Interviewer: The target is a stress-response A/B barrel domain-containing protein from Spizellomyces: MTVTHIVLFKVKPDIPPQQLAEFDTQVRSLKQVPGVQKLSFGPTFKTDRARGYTHALVVELPNQQALNDYAANEHHVTVIKNHIRPAVMEDGILAMDIEQ
The starting antibody Fv, numbered sequentially along each chain, is: VH: QVQLQQSGAEVMKPGASVKISCKGTGYSFTLSIIEWVKQRPGHGLERIGEIDFLDLKTNYNEKFRGKATFTADKSSKTAYMQLSSLTSEDSAVYYCARTWNTWIPFDYWGQGTSVTVSS VL: DVLMTQTPLSLPVSLGDQASISCRSSQSLLDSKGNNKLEWYLQKPGQSPKLLIYKASNRLSGVPDRFSGSGSGTDFTLKISRVEAEDLGVYYCFQSLQKPMTFGGGTKLEIK

This is the structural model for those sequences.
Amino acid sequence: MTVTHIVLFKVKPDIPPQQLAEFDTQVRSLKQVPGVQKLSFGPTFKTDRARGYTHALVVELPNQQALNDYAANEHHVTVIKNHIRPAVMEDGILAMDIEQ
Amino acid sequence: QVQLQQSGAEVMKPGASVKISCKGTGYSFTLSIIEWVKQRPGHGLERIGEIDFLDLKTNYNEKFRGKATFTADKSSKTAYMQLSSLTSEDSAVYYCARTWNTWIPFDYWGQGTSVTVSS
Amino acid sequence: DVLMTQTPLSLPVSLGDQASISCRSSQSLLDSKGNNKLEWYLQKPGQSPKLLIYKASNRLSGVPDRFSGSGSGTDFTLKISRVEAEDLGVYYCFQSLQKPMTFGGGTKLEIK
């Protein structure tokens, strides 16, 4: 069964524009991780029901093992440490995983 | 919402070892750095070091190298600190705390674990 | 090691007073981006420490605006404009720039 990995981010409201651009580039680079079938990422254009979340990441993977491999992947870890943690508020990650 | 729950108080003999657990809640906990802090009565707060849940890499204040050992288990959302070769100087309250990113350290703290080393 | 010196060690107040706590570091706490890597924590009696201020002057969400942090480099101040009973406890500054990262010795805010 394929896995859809969904992550919502609360990006810092006063993030410098250059840092925001780098965050966008680096999160999109997660499409390079082996097993990723599709990656969609961007800011929400409707904010009134977003509960403060500003961005969504949606990753399609072939199975749960691929999700585990994605989570442990060195590029993925590097993007989290260097680009997600600095850009995202302390309580600013919500994640869900579904099977289809 | 992050909450940290530590293991209970320990009364230990000199020379023994003790292992303190720190269990967290919330998705972001296993994406976080876990810090360990010592508080002796009358001595304030002293940072021991950290373990990063993402890659299980550790960093210790040199004062505690060889005394404290950090491990973590992502599946149980639990970090551990082992203190070895206990002496009376190790009698303290030990806290775990969460650091999400480098500009907001120690944003959530456990309730503390009292360790008493008695002869 | 960066030495963090807090003054006073004890600060007796009446409720409603203004309180001011000093923290001085033996080295500058400015990072390469111009941020002061200095935090303030409050430990209420019988409780764990809680973060109040990060990067010297930024209040954590949910911290009352009667708390304000100021200073740069080596000299930092935490002010409480009108002390309330819930503000009593021990205040610690913390430097997060240089390893090993270190706490100040604490300042006890207590009722006269």

Designer: All structures and binding outcomes here are computed, with no experiment behind them.

Interviewer: VH Leu54, in CDR-H2, rests against the target's helical Val77, Ile80 and Lys81. Does serine in its place leave predicted binding unchanged?

Designer: No, it drops sharply, and no reliable pose emerges. Serine is probably too small and polar to cover that greasy patch.

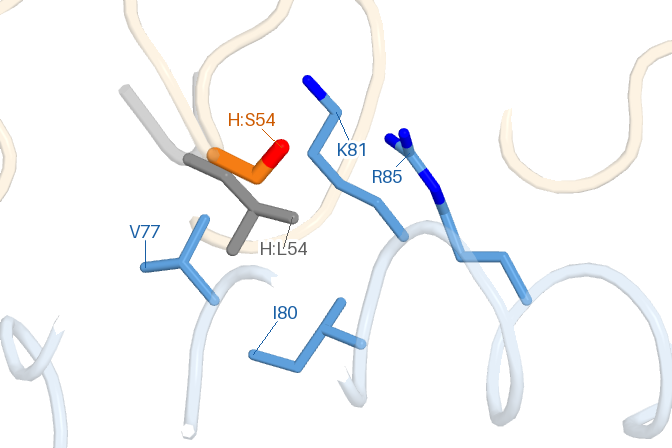
Serine in place of VH Leu54 near Val77, Ile80, Lys81 and Arg85, with old side chains gray, new ones orange and target residues blue. Dashes in these pictures mark polar contacts in a single prediction; only those that persist from model to model count as bonds in the text.

Interviewer: Does valine in place of VH Leu54 weaken or strengthen the modelled association?

Designer: It strengthens it, and this becomes the running best. Valine touches the same three target residues, so its compact hydrophobic shape may simply fit better.

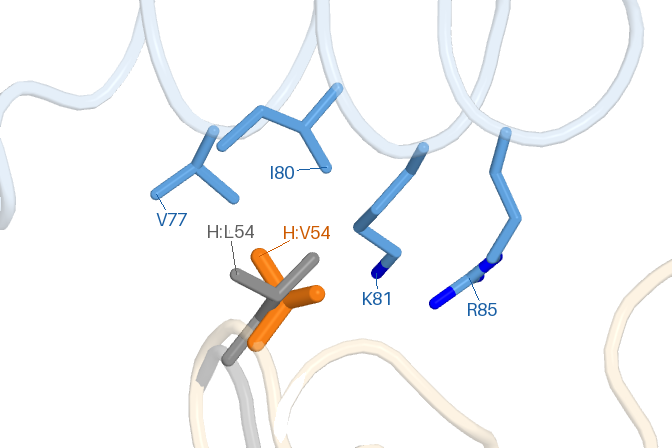
Valine in place of VH Leu54, with target Val77, Ile80, Lys81 and Arg85.

Interviewer: VH Ile33, in CDR-H1, leans on target Arg85. Should I prioritize valine there?

Designer: No, predicted binding falls. Valine only grazes Arg85, suggesting that isoleucine's extra carbon supplies useful reach.

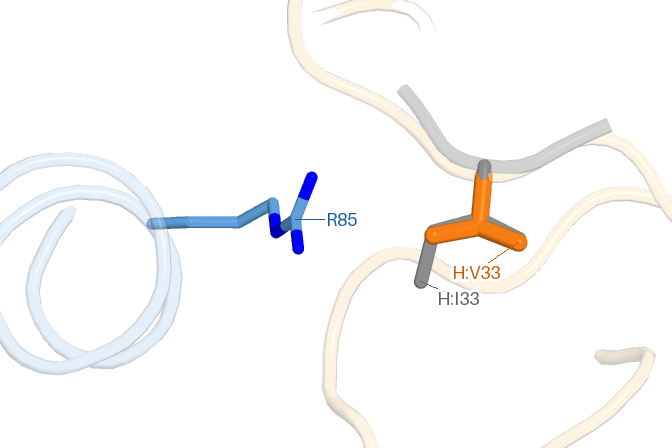
Valine in place of VH Ile33, beside target Arg85.

Interviewer: VH Ser32 just brushes target Arg85. With alanine there, is the mutant expected to bind more tightly than the running best?

Designer: No, about as tightly, so serine stays. Alanine is equally peripheral, though VH Asp55 gains packing against target Lys81. The hydroxyl seems to matter little.

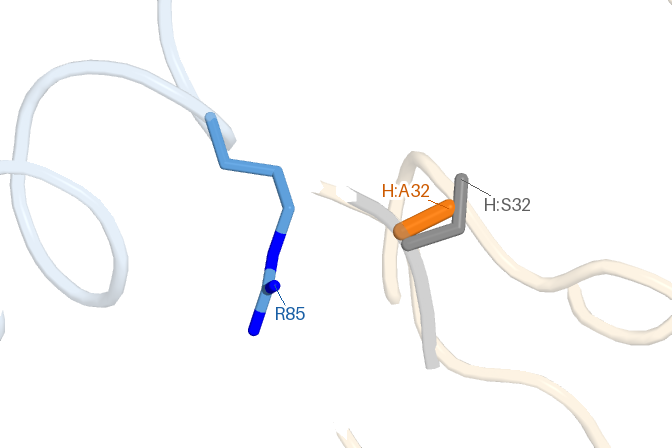
Alanine in place of VH Ser32, beside target Arg85.

Interviewer: Take isoleucine in place of VH Leu31, glutamate in place of Asp52 and glycine in place of Asp55. Leu31 touches target Ile93 and hydrogen-bonds to Arg85 through its backbone. Both aspartates form salt bridges with Lys81, and Asp52 also with Arg85. Is predicted binding unchanged?

Designer: No, it falls steeply, with no trustworthy pose. Removing one carboxylate and moving another may disrupt the charge pairing, but no single mutation can be blamed.

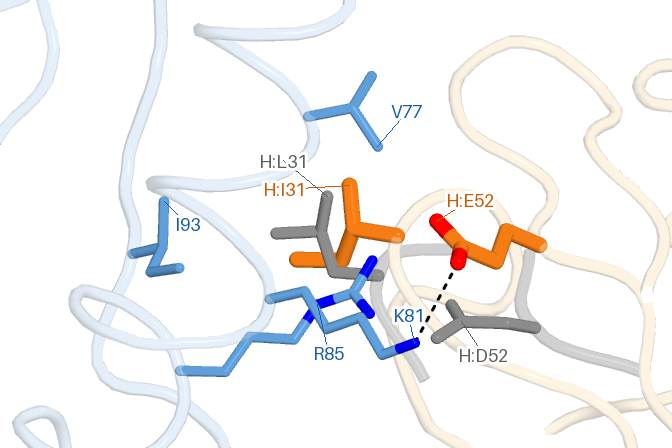
Isoleucine in place of VH Leu31 and glutamate in place of Asp52, with target Val77, Lys81, Arg85 and Ile93.

Interviewer: Now threonine in place of VH Ile33, glutamate in place of Asp52 and methionine in place of Trp100. This CDR-H3 tryptophan lies against target Arg85, Met89, Glu90 and Ile93, and hydrogen-bonds to the backbones of Arg85 and Val88. Is the modelled association weaker or stronger?

Designer: Far weaker, and the pose is uncertain. All three original residues touch Arg85, so its surroundings plausibly suffer on several sides.

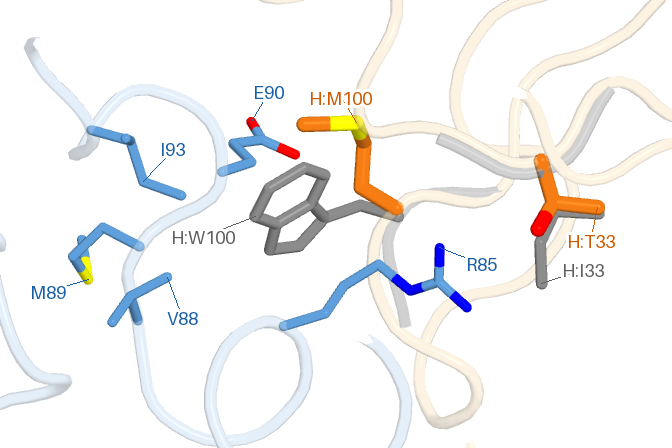
Methionine in place of VH Trp100 and threonine in place of Ile33, laid onto the earlier pose, with target Arg85, Val88, Met89, Glu90 and Ile93.

Interviewer: Should I prioritize glutamate in place of VH Val54, which contacts target Val77, Ile80 and Lys81?

Designer: No, predicted binding collapses, leaving no dependable pose. Despite the nearby lysine, this site appears to need hydrophobic cover, consistent with the serine result.

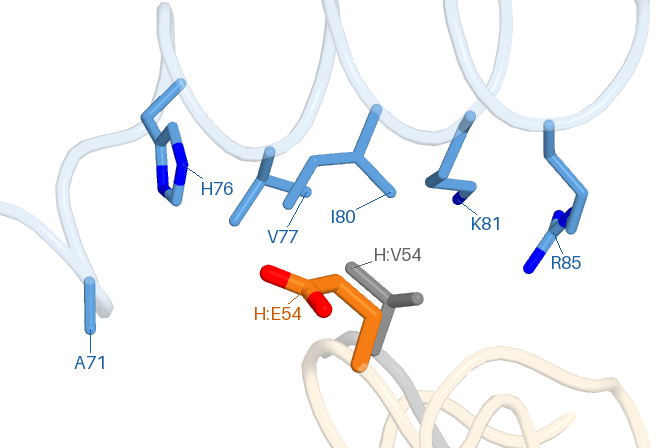
Glutamate in place of VH Val54, laid onto the earlier pose, with target Val77, Ile80, Lys81 and Arg85.

Interviewer: Consider glycine in place of VH Thr30, alanine in place of Ser32 and aspartate in place of Asn101. Thr30 has no stable contact, Ser32 skims target Arg85, and Asn101 skims Lys12 and Arg85. Is tighter binding expected?

Designer: Yes, and all three enter the running best. Asp101 forms a salt bridge with Lys12, while Gly30 and Ala32 add no contacts. That bridge is the likeliest reason, though it isn't tested alone.

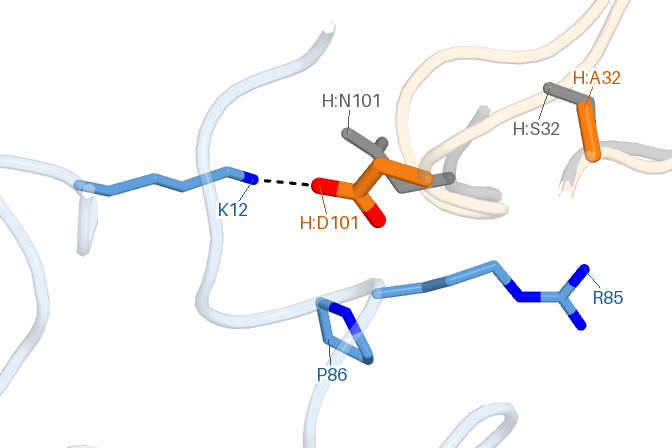
Aspartate in place of VH Asn101 and alanine in place of Ser32, with target Lys12, Arg85 and Pro86.

Interviewer: Does tryptophan in place of VH Asp101, Lys12's partner, leave predicted binding unchanged?

Designer: No, it goes far down. The tryptophan touches target Lys12, Arg85 and Pro86 and hydrogen-bonds to the backbones of Arg85 and Val88. But the salt bridge disappears, and VH Asp55 leaves target Val77. The added contacts apparently cannot compensate.

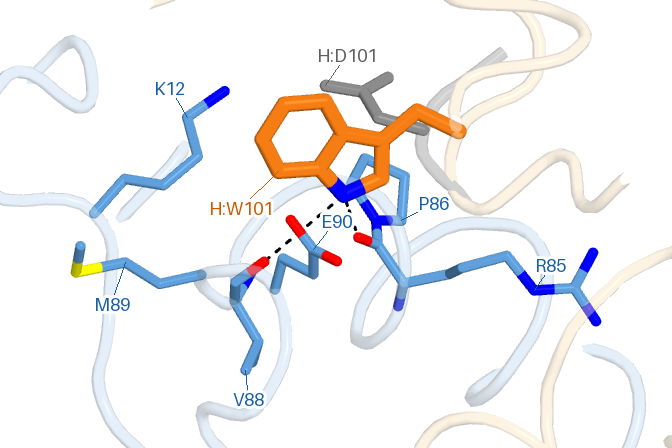
Tryptophan in place of VH Asp101, with target Lys12, Arg85, Pro86 and Val88.

Interviewer: Next come lysine in place of VH Tyr27 and glutamine in place of both Asp52 and Trp100. Tyr27 has no lasting contact here, while the other two hold target Arg85. Does the modelled association weaken or strengthen?

Designer: It weakens greatly, with no convincing pose. Losing Asp52's charge and Trp100's broad ring together is a plausible cause.

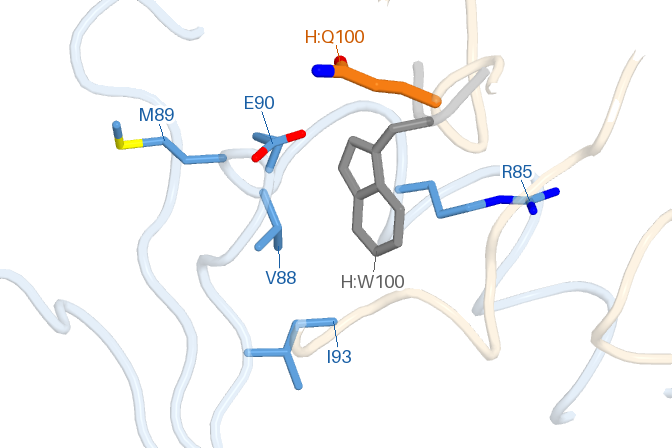
Glutamine in place of VH Trp100, laid onto the earlier pose, with target Arg85, Val88, Met89, Glu90 and Ile93.

Interviewer: Should I prioritize asparagine in place of both VH Tyr27 and Asp55, with histidine in place of Ser28? Of these, only Asp55 consistently touches the target, at Val77 and Lys81.

Designer: No, predicted binding drops heavily and the pose is unresolved. Asparagine cannot keep the Lys81 salt bridge, although the CDR-H1 mutations could also contribute.

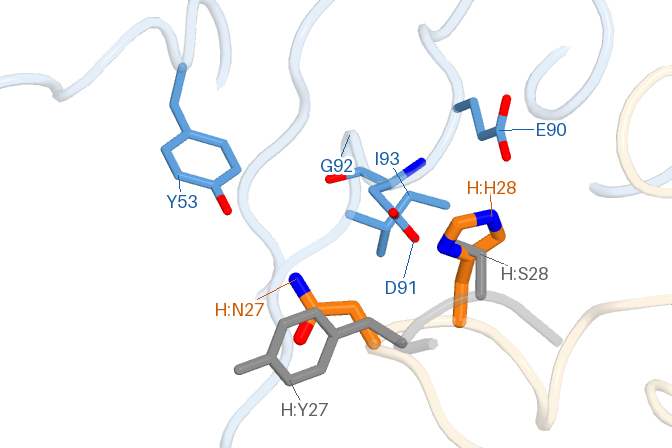
Asparagine in place of VH Tyr27 and histidine in place of Ser28, with target Glu90, Asp91 and Ile93.

Interviewer: Take methionine in place of VH Ile34, and glutamate in place of both VH Trp103 and VL Lys99 in CDR-L3. None holds a regular target contact. Is this mutant expected to bind more tightly?

Designer: Yes, and it becomes the running best. The new residues make no steady contacts either, but VH Tyr27 now lies against target Glu90, Ser28 hydrogen-bonds to it backbone to backbone, and Leu31 gains packing on Ile93. CDR-H1 may settle better, though which mutation helps is unclear.

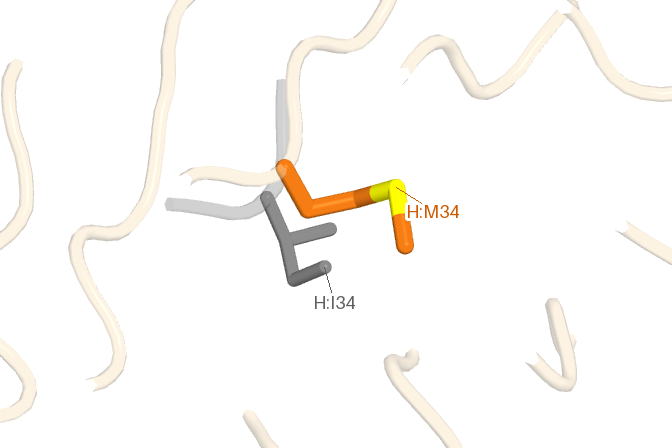
Methionine in place of VH Ile34, with no target residue close enough to draw.

Interviewer: VH Trp100 spans target Arg85, Met89, Glu90 and Ile93. Does leucine in its place leave predicted binding unchanged?

Designer: No, it declines. Leucine keeps only the Glu90 contact and loses the hydrogen bonds to the target backbone. VH Val2 picks up Glu90, but Ser28 loses its bonds there. Hydrophobicity alone seems insufficient without the indole's breadth and hydrogen-bond donor.

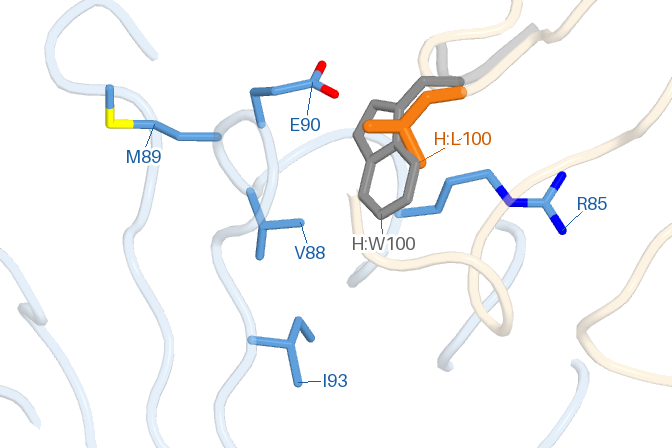
Leucine in place of VH Trp100, with target Arg85, Val88, Met89, Glu90 and Ile93.

Interviewer: Now tyrosine in place of both VH Gly26 and Asp101, with histidine in place of Tyr27. Gly26 grazes target Glu90 and Asp91, Tyr27 touches Glu90, and Asp101 pairs with Lys12. Is the modelled association weaker or stronger?

Designer: Neither, so the running best stands. Tyr26 remains marginal, while His27 hydrogen-bonds to the backbones of target Asp91 and Ile93. Tyr101 touches Lys12 and Pro86 and bonds to Val88's backbone. These gains may offset losing the salt bridge, VH Ser28's backbone bond and Trp100's contact with Met89.

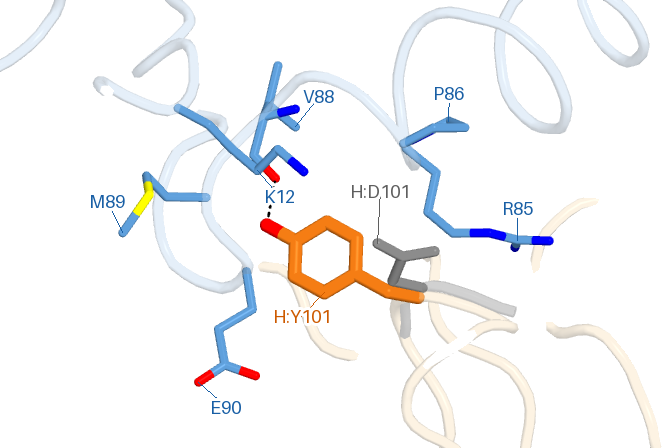
Tyrosine in place of VH Asp101, with target Lys12, Arg85, Pro86 and Val88.

Interviewer: Should I prioritize serine in place of VH Ala32, isoleucine in place of Met34 and asparagine in place of Asp101? Ala32 brushes target Arg85, Met34 has no steady contact, and Asp101 bridges to Lys12.

Designer: No, predicted binding falls. Ser32 and Ile34 stay peripheral, Asn101 hardly reaches Lys12, and VH Tyr27 and Leu31 lose their packing on target Glu90 and Ile93. Since position 32 made little difference alone, the other two reversions are likelier causes.

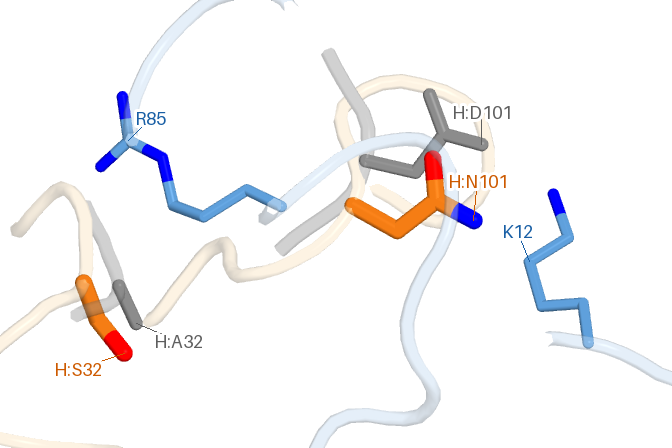
Asparagine in place of VH Asp101 and serine in place of Ala32, with target Lys12 and Arg85.

Interviewer: Which design is best overall?

Designer: The one carrying VH Gly30, Ala32, Met34, Val54, Asp101 and Glu103, plus VL Glu99. It is predicted to bind far better than the start, with moderate confidence in its interface: VH: QVQLQQSGAEVMKPGASVKISCKGTGYSFGLAIMEWVKQRPGHGLERIGEIDFVDLKTNYNEKFRGKATFTADKSSKTAYMQLSSLTSEDSAVYYCARTWDTEIPFDYWGQGTSVTVSS VL: DVLMTQTPLSLPVSLGDQASISCRSSQSLLDSKGNNKLEWYLQKPGQSPKLLIYKASNRLSGVPDRFSGSGSGTDFTLKISRVEAEDLGVYYCFQSLQEPMTFGGGTKLEIK

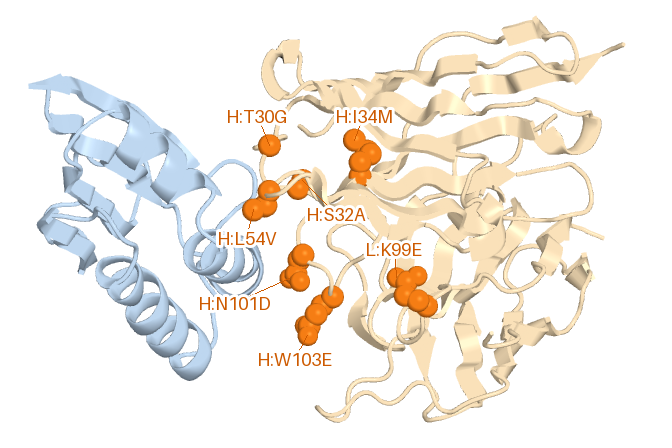
The final complex, with the target pale blue, the binder pale orange and changed side chains as orange spheres.

Interviewer: What does this target want from a binder?

Designer: The predictions favor an interface carried by VH, with acidic residues facing the target's basic ones: Asp52 against Lys81 and Arg85, Asp55 against Lys81, and Asp101 against Lys12. They favor a compact hydrophobe at VH 54 over Val77 and Ile80, isoleucine at 33 against Arg85, and tryptophan at 100 reaching from Arg85 to Ile93. VH Tyr27, Ser28 and Arg98 hold target Glu90, while Leu31 covers Ile93.

Avoid serine or glutamate at VH 54, smaller side chains at 33 or 100, and tryptophan at 101, although tyrosine there is tolerated alongside other mutations. Be wary of altering Asp52 or Asp55: every such mutant fares far worse in the predictions, though each also carries other changes.